# Designing a minibinder for cerato-platanin

The target is cerato-platanin.

Target sequence: VSISYDPIYAADLSMGSVACSNGDHGLMAQYPTLGEVPGFPNVGGIPDIAGWDSPSCGTCWKVTIPNGNSIFIRGVDSGRGGFNVNPTAFTKLVGSTEAGRVDNVNYVQVDLSNCINGAN

Starting binder: QVQRISVEGPVAALRANPGEEQPVPARFQDPDDPERFRPARDPRARLTGDTVRISARDADGVPRYVEIPLAELEAADAEGRPLELEAVPQ

Structure prediction before any mutation:
Amino acid sequence: VSISYDPIYAADLSMGSVACSNGDHGLMAQYPTLGEVPGFPNVGGIPDIAGWDSPSCGTCWKVTIPNGNSIFIRGVDSGRGGFNVNPTAFTKLVGSTEAGRVDNVNYVQVDLSNCINGAN
Amino acid sequence: QVQRISVEGPVAALRANPGEEQPVPARFQDPDDPERFRPARDPRARLTGDTVRISARDADGVPRYVEIPLAELEAADAEGRPLELEAVPQ
């Protein structure tokens, strides 16, 4: 898959705007905005969230790009077949935003503590 | 001045709660990059009769809406695909 970034995944974005909004697996009742999600700014859309109320909402993923760098991303939105993350997380992983997108990204689900405890 | 909006979401919640606003995942297509879809701000849907009104703010904060028959949203949901529409400024 690929990873890209979008500045819209900012602290003030309402959780109601993303796939993990309401429903049984939604995050909106606990975290009204993205900035309140434990693990922010390392959040975004992930491949395993196919749409609204996915069982994968709030899960944590280790994302590794071809040069071996990795980051932990907490899923809050559909990634439309890839990762689409806060620009701060993208810059930490890739080194800049100049590329816009990095292809051939590997990913694996990991324990949530990796996203919450600031291991990035 | 229309913008393309891609919507998927809660047909069951709309049917169960007519007249009530529901959050709905929605994305506006970036006019400068047609392959890029950005989350809409405050996207809401409401079913009144057989018509769903979808409203959201685009990336510039401009409120936009579109109204469609519920049947169109149901058809897209049954196929597992997002429904792509053209939202007009309010």

Nothing here is assayed; all structures and effects on binding are a model's predictions.

1. What happens when the binder's arginine 27 goes to leucine and proline 43 to tyrosine? The pair is predicted to diminish binding. Arg27 forms a salt bridge with target Asp77 and a hydrogen bond to the backbone of target Ser78, while Pro43 rests on target Ser17. Leucine can make neither polar link, a plausible cause, but the variant cannot be placed reliably on the target.

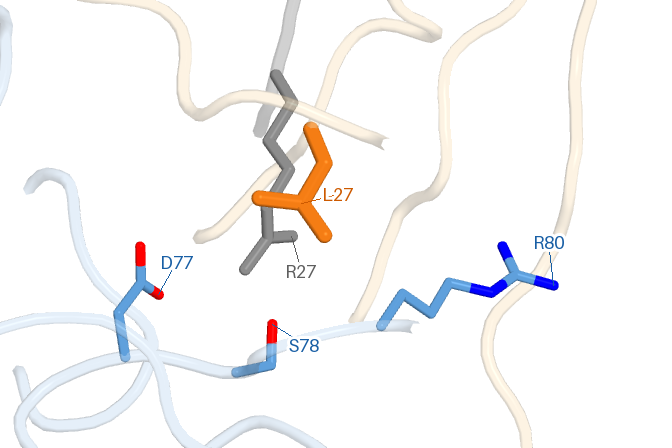
Arginine 27 to leucine, with the old side chain gray, the new one orange, and target Asp77, Ser78 and Arg80 blue. Each close-up shows one of several predicted models, with close polar atoms joined by dashes; the text counts only contacts that most of the models share.

2. How does the binder fare with glutamate 8 to alanine, arginine 15 to leucine and proline 23 to asparagine? This step is a predicted loss. Of the original residues, only loop residue Pro23 makes substantial contact, against target Asn22 and Met28. Losing its ring may matter, though the new contacts are uncertain.

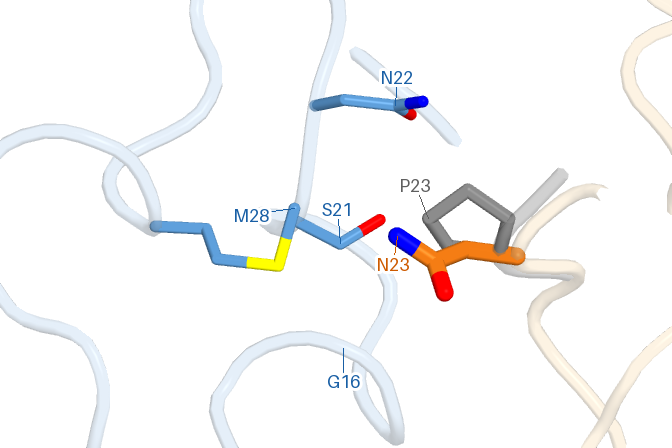
Proline 23 to asparagine, with target Gly16, Ser21, Asn22 and Met28.

3. What about binder arginine 36 to tyrosine, arginine 38 to aspartate and alanine 40 to asparagine? These changes are expected to hurt. Both arginines form salt bridges with target Asp6. No dependable arrangement emerges, but removing their positive charges and adding a negative one probably suits that acidic patch poorly.

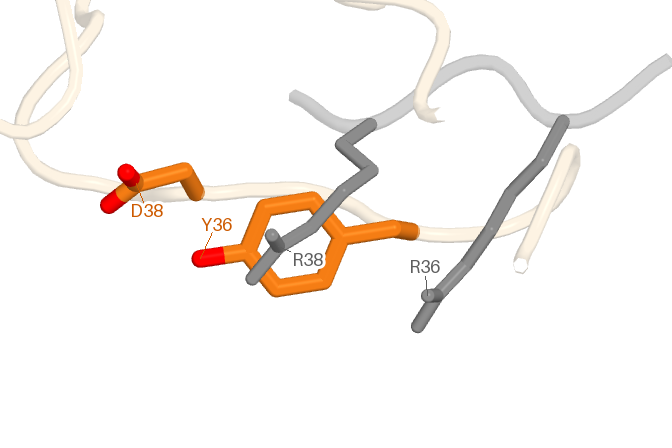
Arginine 36 to tyrosine and arginine 38 to aspartate, with the old binder laid onto the new pose.

4. What follows from binder glutamate 8 to leucine, proline 23 to threonine and proline 39 to methionine? The result is a poorer predicted binder, so the starting design remains the current lead. Pro23 lies against target Asn22 and Met28, and Pro39 against target Ile8 and Tyr9. Their rigid rings may provide a fit that the replacements lack, although the variant's placement is unresolved.

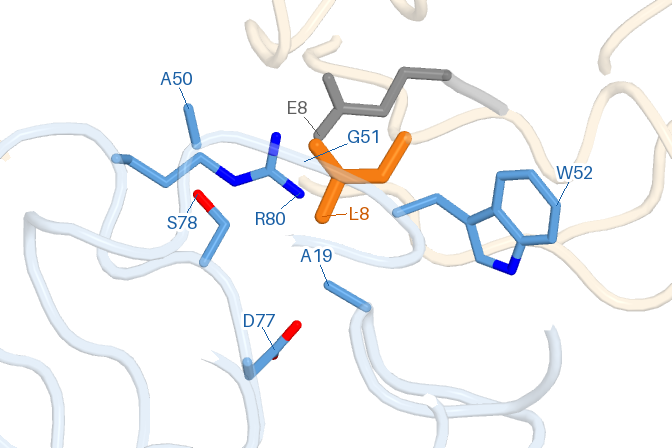
Glutamate 8 to leucine, with target residues including Gly51, Trp52, Asp77 and Ser78.

5. How do binder arginine 27 to lysine and serine 55 to arginine affect the complex? They are predicted to boost binding greatly, and both enter the current lead. On its strand, Lys27 keeps the salt bridge to target Asp77 and packs against target Arg80, whose positive charge sits close to that of the old arginine. Lysine may keep the attraction with less repulsion. Binder position 55 has no stable contact before or after, but neither change is tested alone.

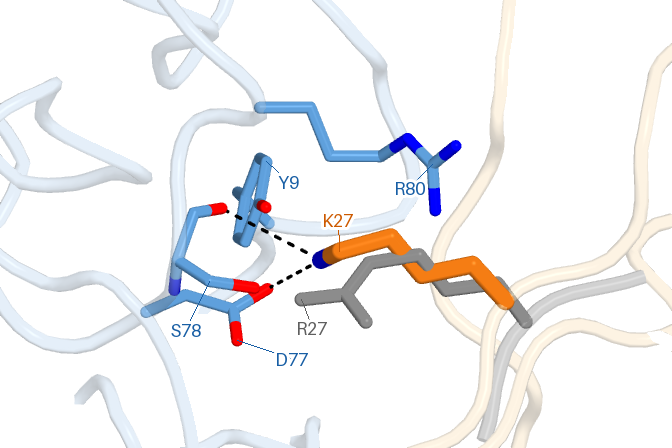
Arginine 27 to lysine, with target Tyr9, Asp77, Ser78 and Arg80.

6. What comes of binder proline 23 to tyrosine and alanine 40 to leucine? Predicted binding is about the same, and neither is kept. Tyr23 still lies against target Gly16 and Met28, though no longer Asn22, and binder position 40 remains at the fringe. Another ring seems tolerable at 23, although gains elsewhere, such as a salt bridge from binder Asp33 to target Arg101, may mask a cost.

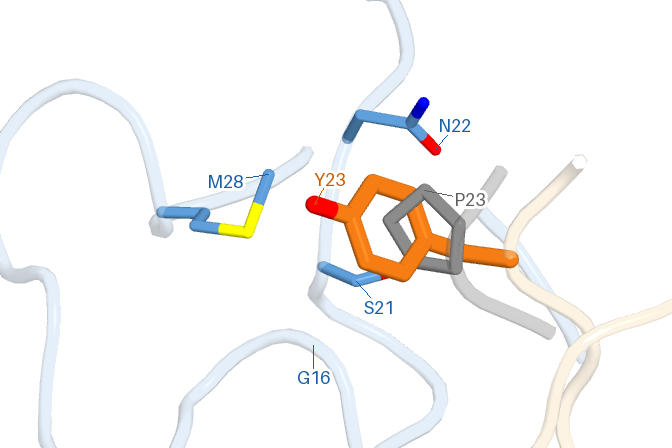
Proline 23 to tyrosine, with target Gly16, Ser21, Asn22 and Met28.

7. What does binder aspartate 42 to arginine do? It leaves predicted binding essentially unchanged and is not adopted. This loop residue hydrogen-bonds to target Ser17 through its backbone, which may be why reversing the charge is tolerated. A new salt bridge from binder Arg41 to target Asp12 brings no evident benefit.

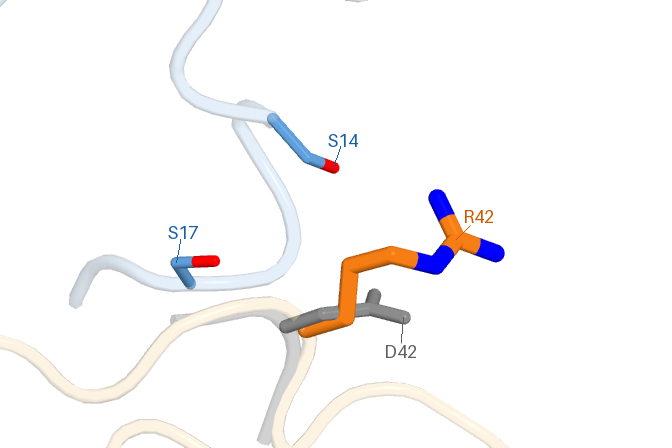
Aspartate 42 to arginine, with target Ser14 and Ser17.

8. What if binder proline 10 goes to tryptophan and arginine 38 to asparagine? A large predicted loss follows. Pro10 sits against target Trp52, and Arg38 pairs with target Asp6. Added bulk at the first site or lost charge at the second could be responsible; the new complex is too uncertain to tell.

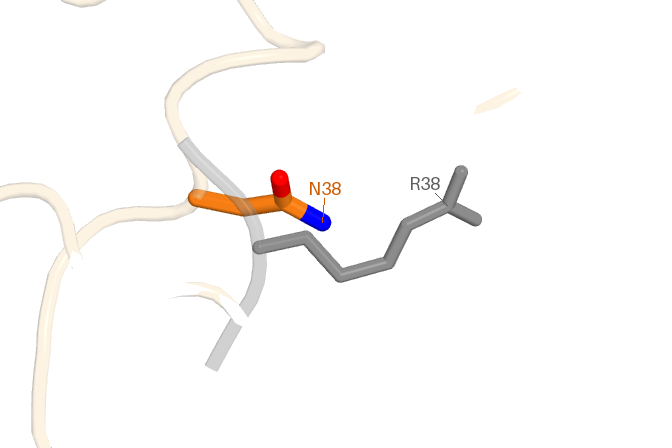
Arginine 38 to asparagine, with the old binder laid onto the new pose.

9. How does binder arginine 41 to threonine compare with the current lead? It is predicted to destabilize the complex. Arg41 reaches from a loop to lie against target Ile8, whereas Thr41 only grazes target Ile8 and Ser17. Threonine is probably too short to replace arginine's hydrocarbon stem. The salt bridge from binder Glu35 to target Arg101 also disappears.

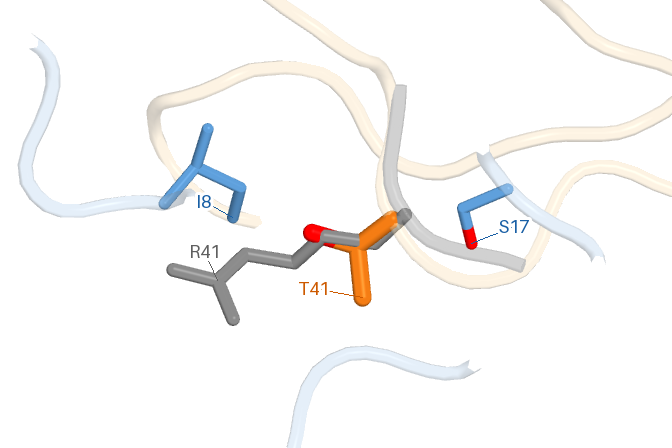
Arginine 41 to threonine, with target Ile8 and Ser17.

10. What is the effect of binder glycine 9 to alanine? It gives a slight predicted gain and joins the current lead. Gly9 has no lasting contact, while Ala9 just brushes target Trp52. The methyl group may add a little nonpolar contact or stiffen the loop.

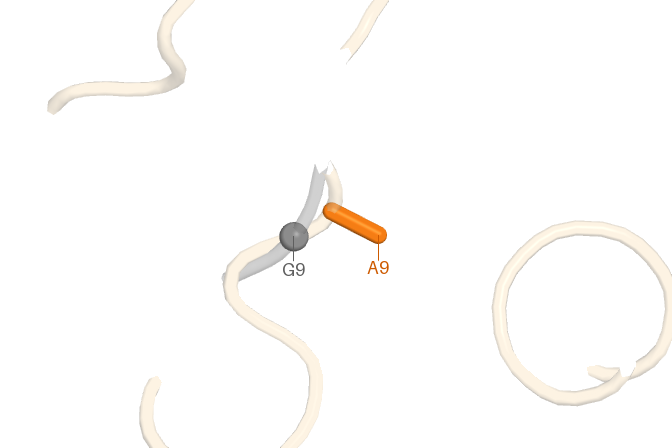
Glycine 9 to alanine in the binder.

11. What happens with binder arginine 36 to tyrosine and arginine 41 to tyrosine? Together they are expected to hurt. Tyr41 preserves the packing against target Ile8. Tyr36 hydrogen-bonds to the target's Asp6, Asn84 and Tyr5 backbone, but gives up the salt bridge to Asp6. Neutral hydrogen bonds may not make up for that charge pair, though binder Pro23 also loses touch with target Met28.

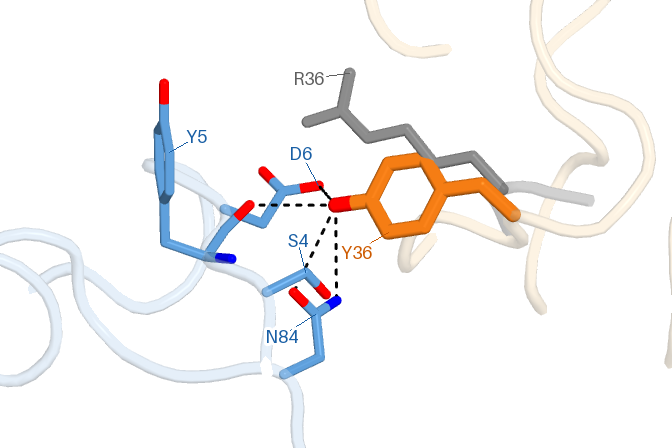
Arginine 36 to tyrosine, with target Ser4, Tyr5, Asp6 and Asn84.

12. Where do binder glutamate 8 to alanine, proline 39 to glycine and proline 43 to alanine lead? They make a far poorer predicted binder, with no trustworthy placement. On the target, Glu8 touches Gly51 and hydrogen-bonds to Ser78, Pro39 covers Ile8 and Tyr9, and Pro43 meets Ser17. The smaller replacements probably remove contact surface and loosen the backbone.

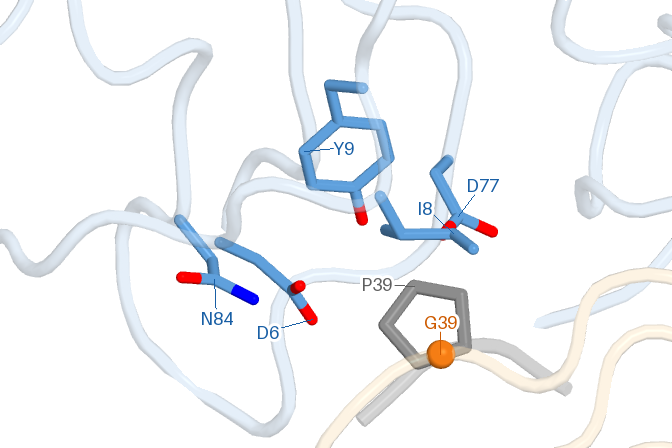
Proline 39 to glycine, with target residues including Asp6, Ile8 and Tyr9.

13. What about binder arginine 36 to methionine, arginine 44 to leucine and glutamate 84 to glutamine? This step is predicted to diminish binding sharply. The salt bridges from Arg36 to target Asp6 and from Glu84 to target Arg80 both vanish, and position 44 loses its already faint contact. The missing charge pairs are the likeliest explanation, though their shares cannot be separated.

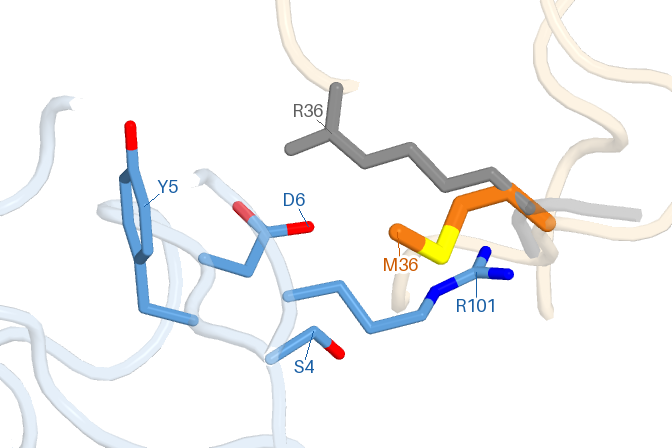
Arginine 36 to methionine, with target Ser4, Tyr5, Asp6 and Arg101.

14. How does the binder respond to glutamate 8 to methionine and alanine 9 to proline? The outcome is a predicted loss. Met8 lies against target Gly51 and Ser78 and removes a negative charge near target Asp77, but Ser78 loses its hydrogen bonds to binder Glu8 and the Lys27 side chain. Pro9, like Ala9, only skims target Trp52. The lost bonds, or proline's constraint on the loop, may outweigh the eased repulsion.

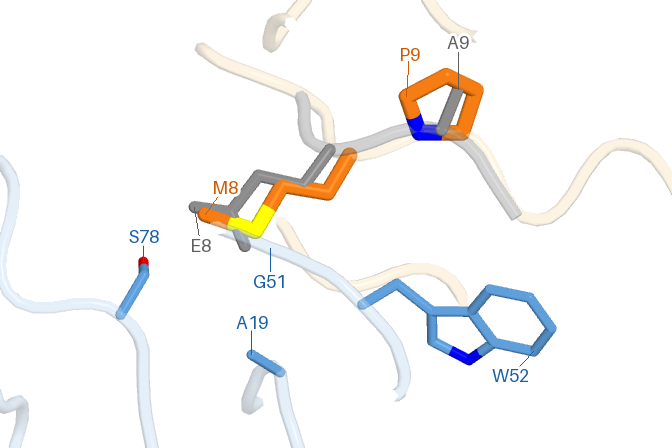
Glutamate 8 to methionine and alanine 9 to proline, with target Ala19, Gly51, Trp52 and Ser78.

15. What do binder proline 39 to valine and alanine 40 to leucine bring? They are predicted to destabilize the complex. Val39 retains the contact with target Ile8 and Tyr9 and adds Ser17, while Leu40 stays marginal, so the local contacts do not explain the result. A wider shift may, since binder Arg38 and Arg41 stop packing against target Asp6 and Ile8, respectively.

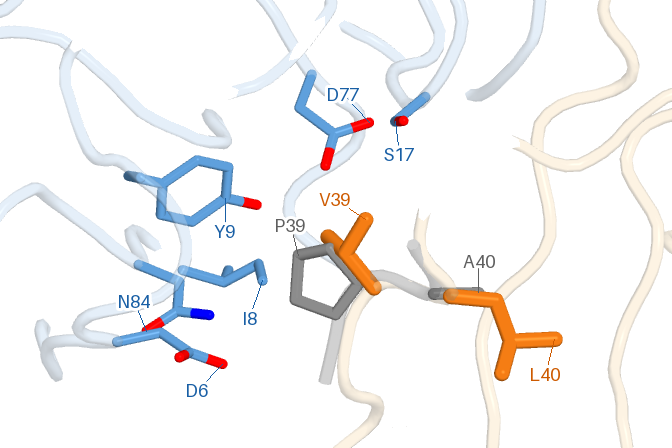
Proline 39 to valine and alanine 40 to leucine, with target residues including Ile8, Tyr9 and Ser17.

16. What if binder proline 10 goes to isoleucine? The change is expected to hurt. Pro10 rests against target Trp52, which Ile10 hardly reaches. Proline often sits well on aromatic rings and also fixes loop shape, so nonpolar character alone seems insufficient here.

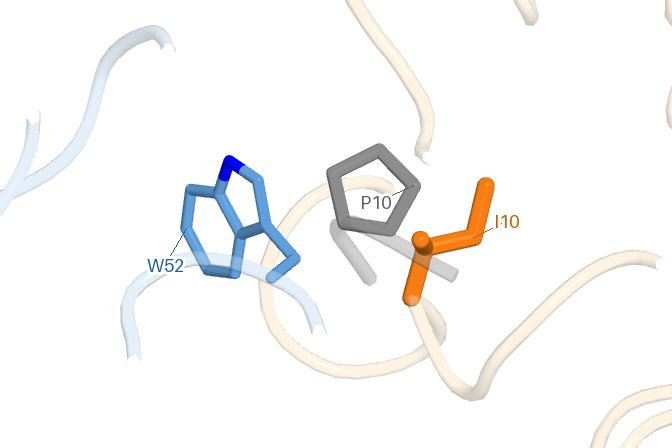
Proline 10 to isoleucine, with target Trp52.

17. How does binder lysine 27 to asparagine fare? It produces a large predicted loss. In the current lead, Lys27 forms a salt bridge with target Asp77 and hydrogen-bonds to target Ser78. The variant's position is uncertain, but short, neutral asparagine cannot form that bridge, which suggests that this site needs reach and positive charge.

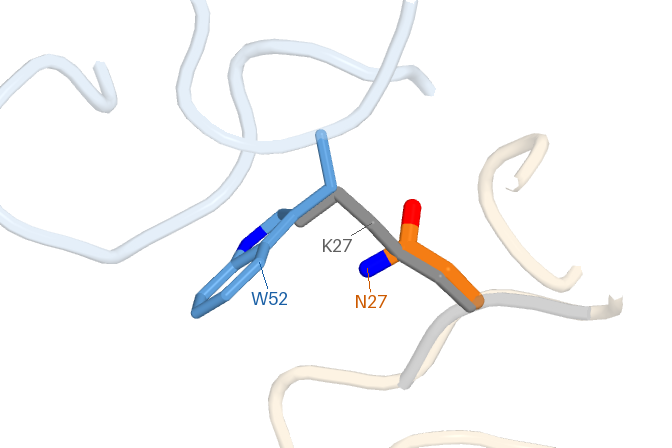
Lysine 27 to asparagine, with target Trp52 and the old binder laid onto the new pose.

18. What results from binder alanine 26 to valine, arginine 64 to tyrosine and tyrosine 65 to valine? These strand changes are predicted to stabilize the complex greatly, and all pass into the current lead. Ala26 only grazes target Ser17, the other two positions have no stable contact, and none of the replacements gains one. Contacts therefore do not explain the gain; better support of the binder's own fold is one possibility.

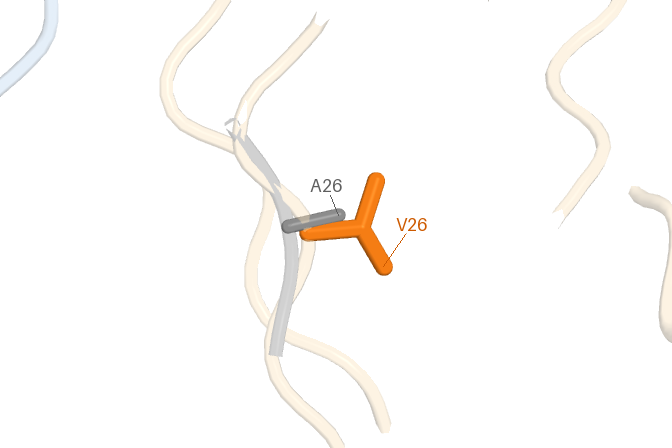
Alanine 26 to valine in the binder.

19. What happens with binder serine 6 to glycine, glutamate 8 to alanine and proline 23 to aspartate? The variant is a much poorer predicted binder and cannot be placed with certainty. Ser6 and Glu8 hydrogen-bond to target Arg80 and Ser78, respectively, and Pro23 lies against target Gly16, Asn22 and Met28. Removing those polar groups and putting a charge beside the methionine could both contribute.

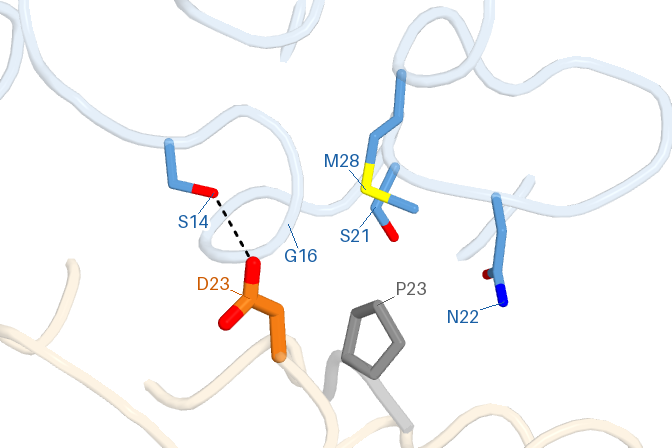
Proline 23 to aspartate, with target residues including Gly16, Asn22 and Met28.

The best design comes from step 18 and is a far better predicted binder than the start. It carries glycine 9 to alanine, alanine 26 to valine, arginine 27 to lysine, serine 55 to arginine, arginine 64 to tyrosine and tyrosine 65 to valine, and its interface is modelled with confidence.

Final binder: QVQRISVEAPVAALRANPGEEQPVPVKFQDPDDPERFRPARDPRARLTGDTVRIRARDADGVPYVVEIPLAELEAADAEGRPLELEAVPQ

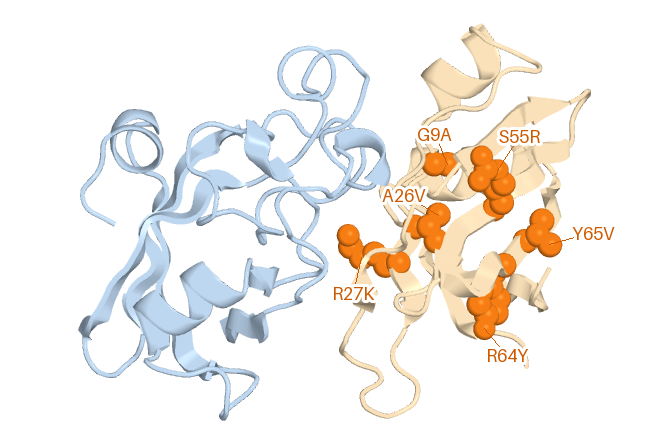
The whole final complex, with the target pale blue, the binder pale orange and side chains that differ from the start as orange spheres.

The predictions favor a binder that complements this target's charges. Binder Lys27 pairs with target Asp77, and binder Arg36 and Arg38 with target Asp6. Acidic groups meet the target's arginines: binder Glu84 at Arg80, and binder Asp33 and Glu35 at Arg101. Binder Ser6 and Glu8 add hydrogen bonds to target Arg80 and Ser78.

For packing, the predictions favor rings, especially proline. Binder Pro10 and Pro25 lie on target Trp52, binder Pro23 on target Met28, binder Pro39 on target Ile8 and Tyr9, binder Pro43 on target Ser17, and binder Phe37 on target Arg80. A long side chain at binder position 41 appears to suit target Ile8. Positions outside the interface are also worth varying, as the joint change at 26, 64 and 65 shows.

The clearest things to avoid in the binder, each tested alone, are asparagine at 27, threonine at 41 and isoleucine at 10. Combined changes also argue, less directly, against removing the charges at 8, 36, 38 and 84 or replacing Pro39.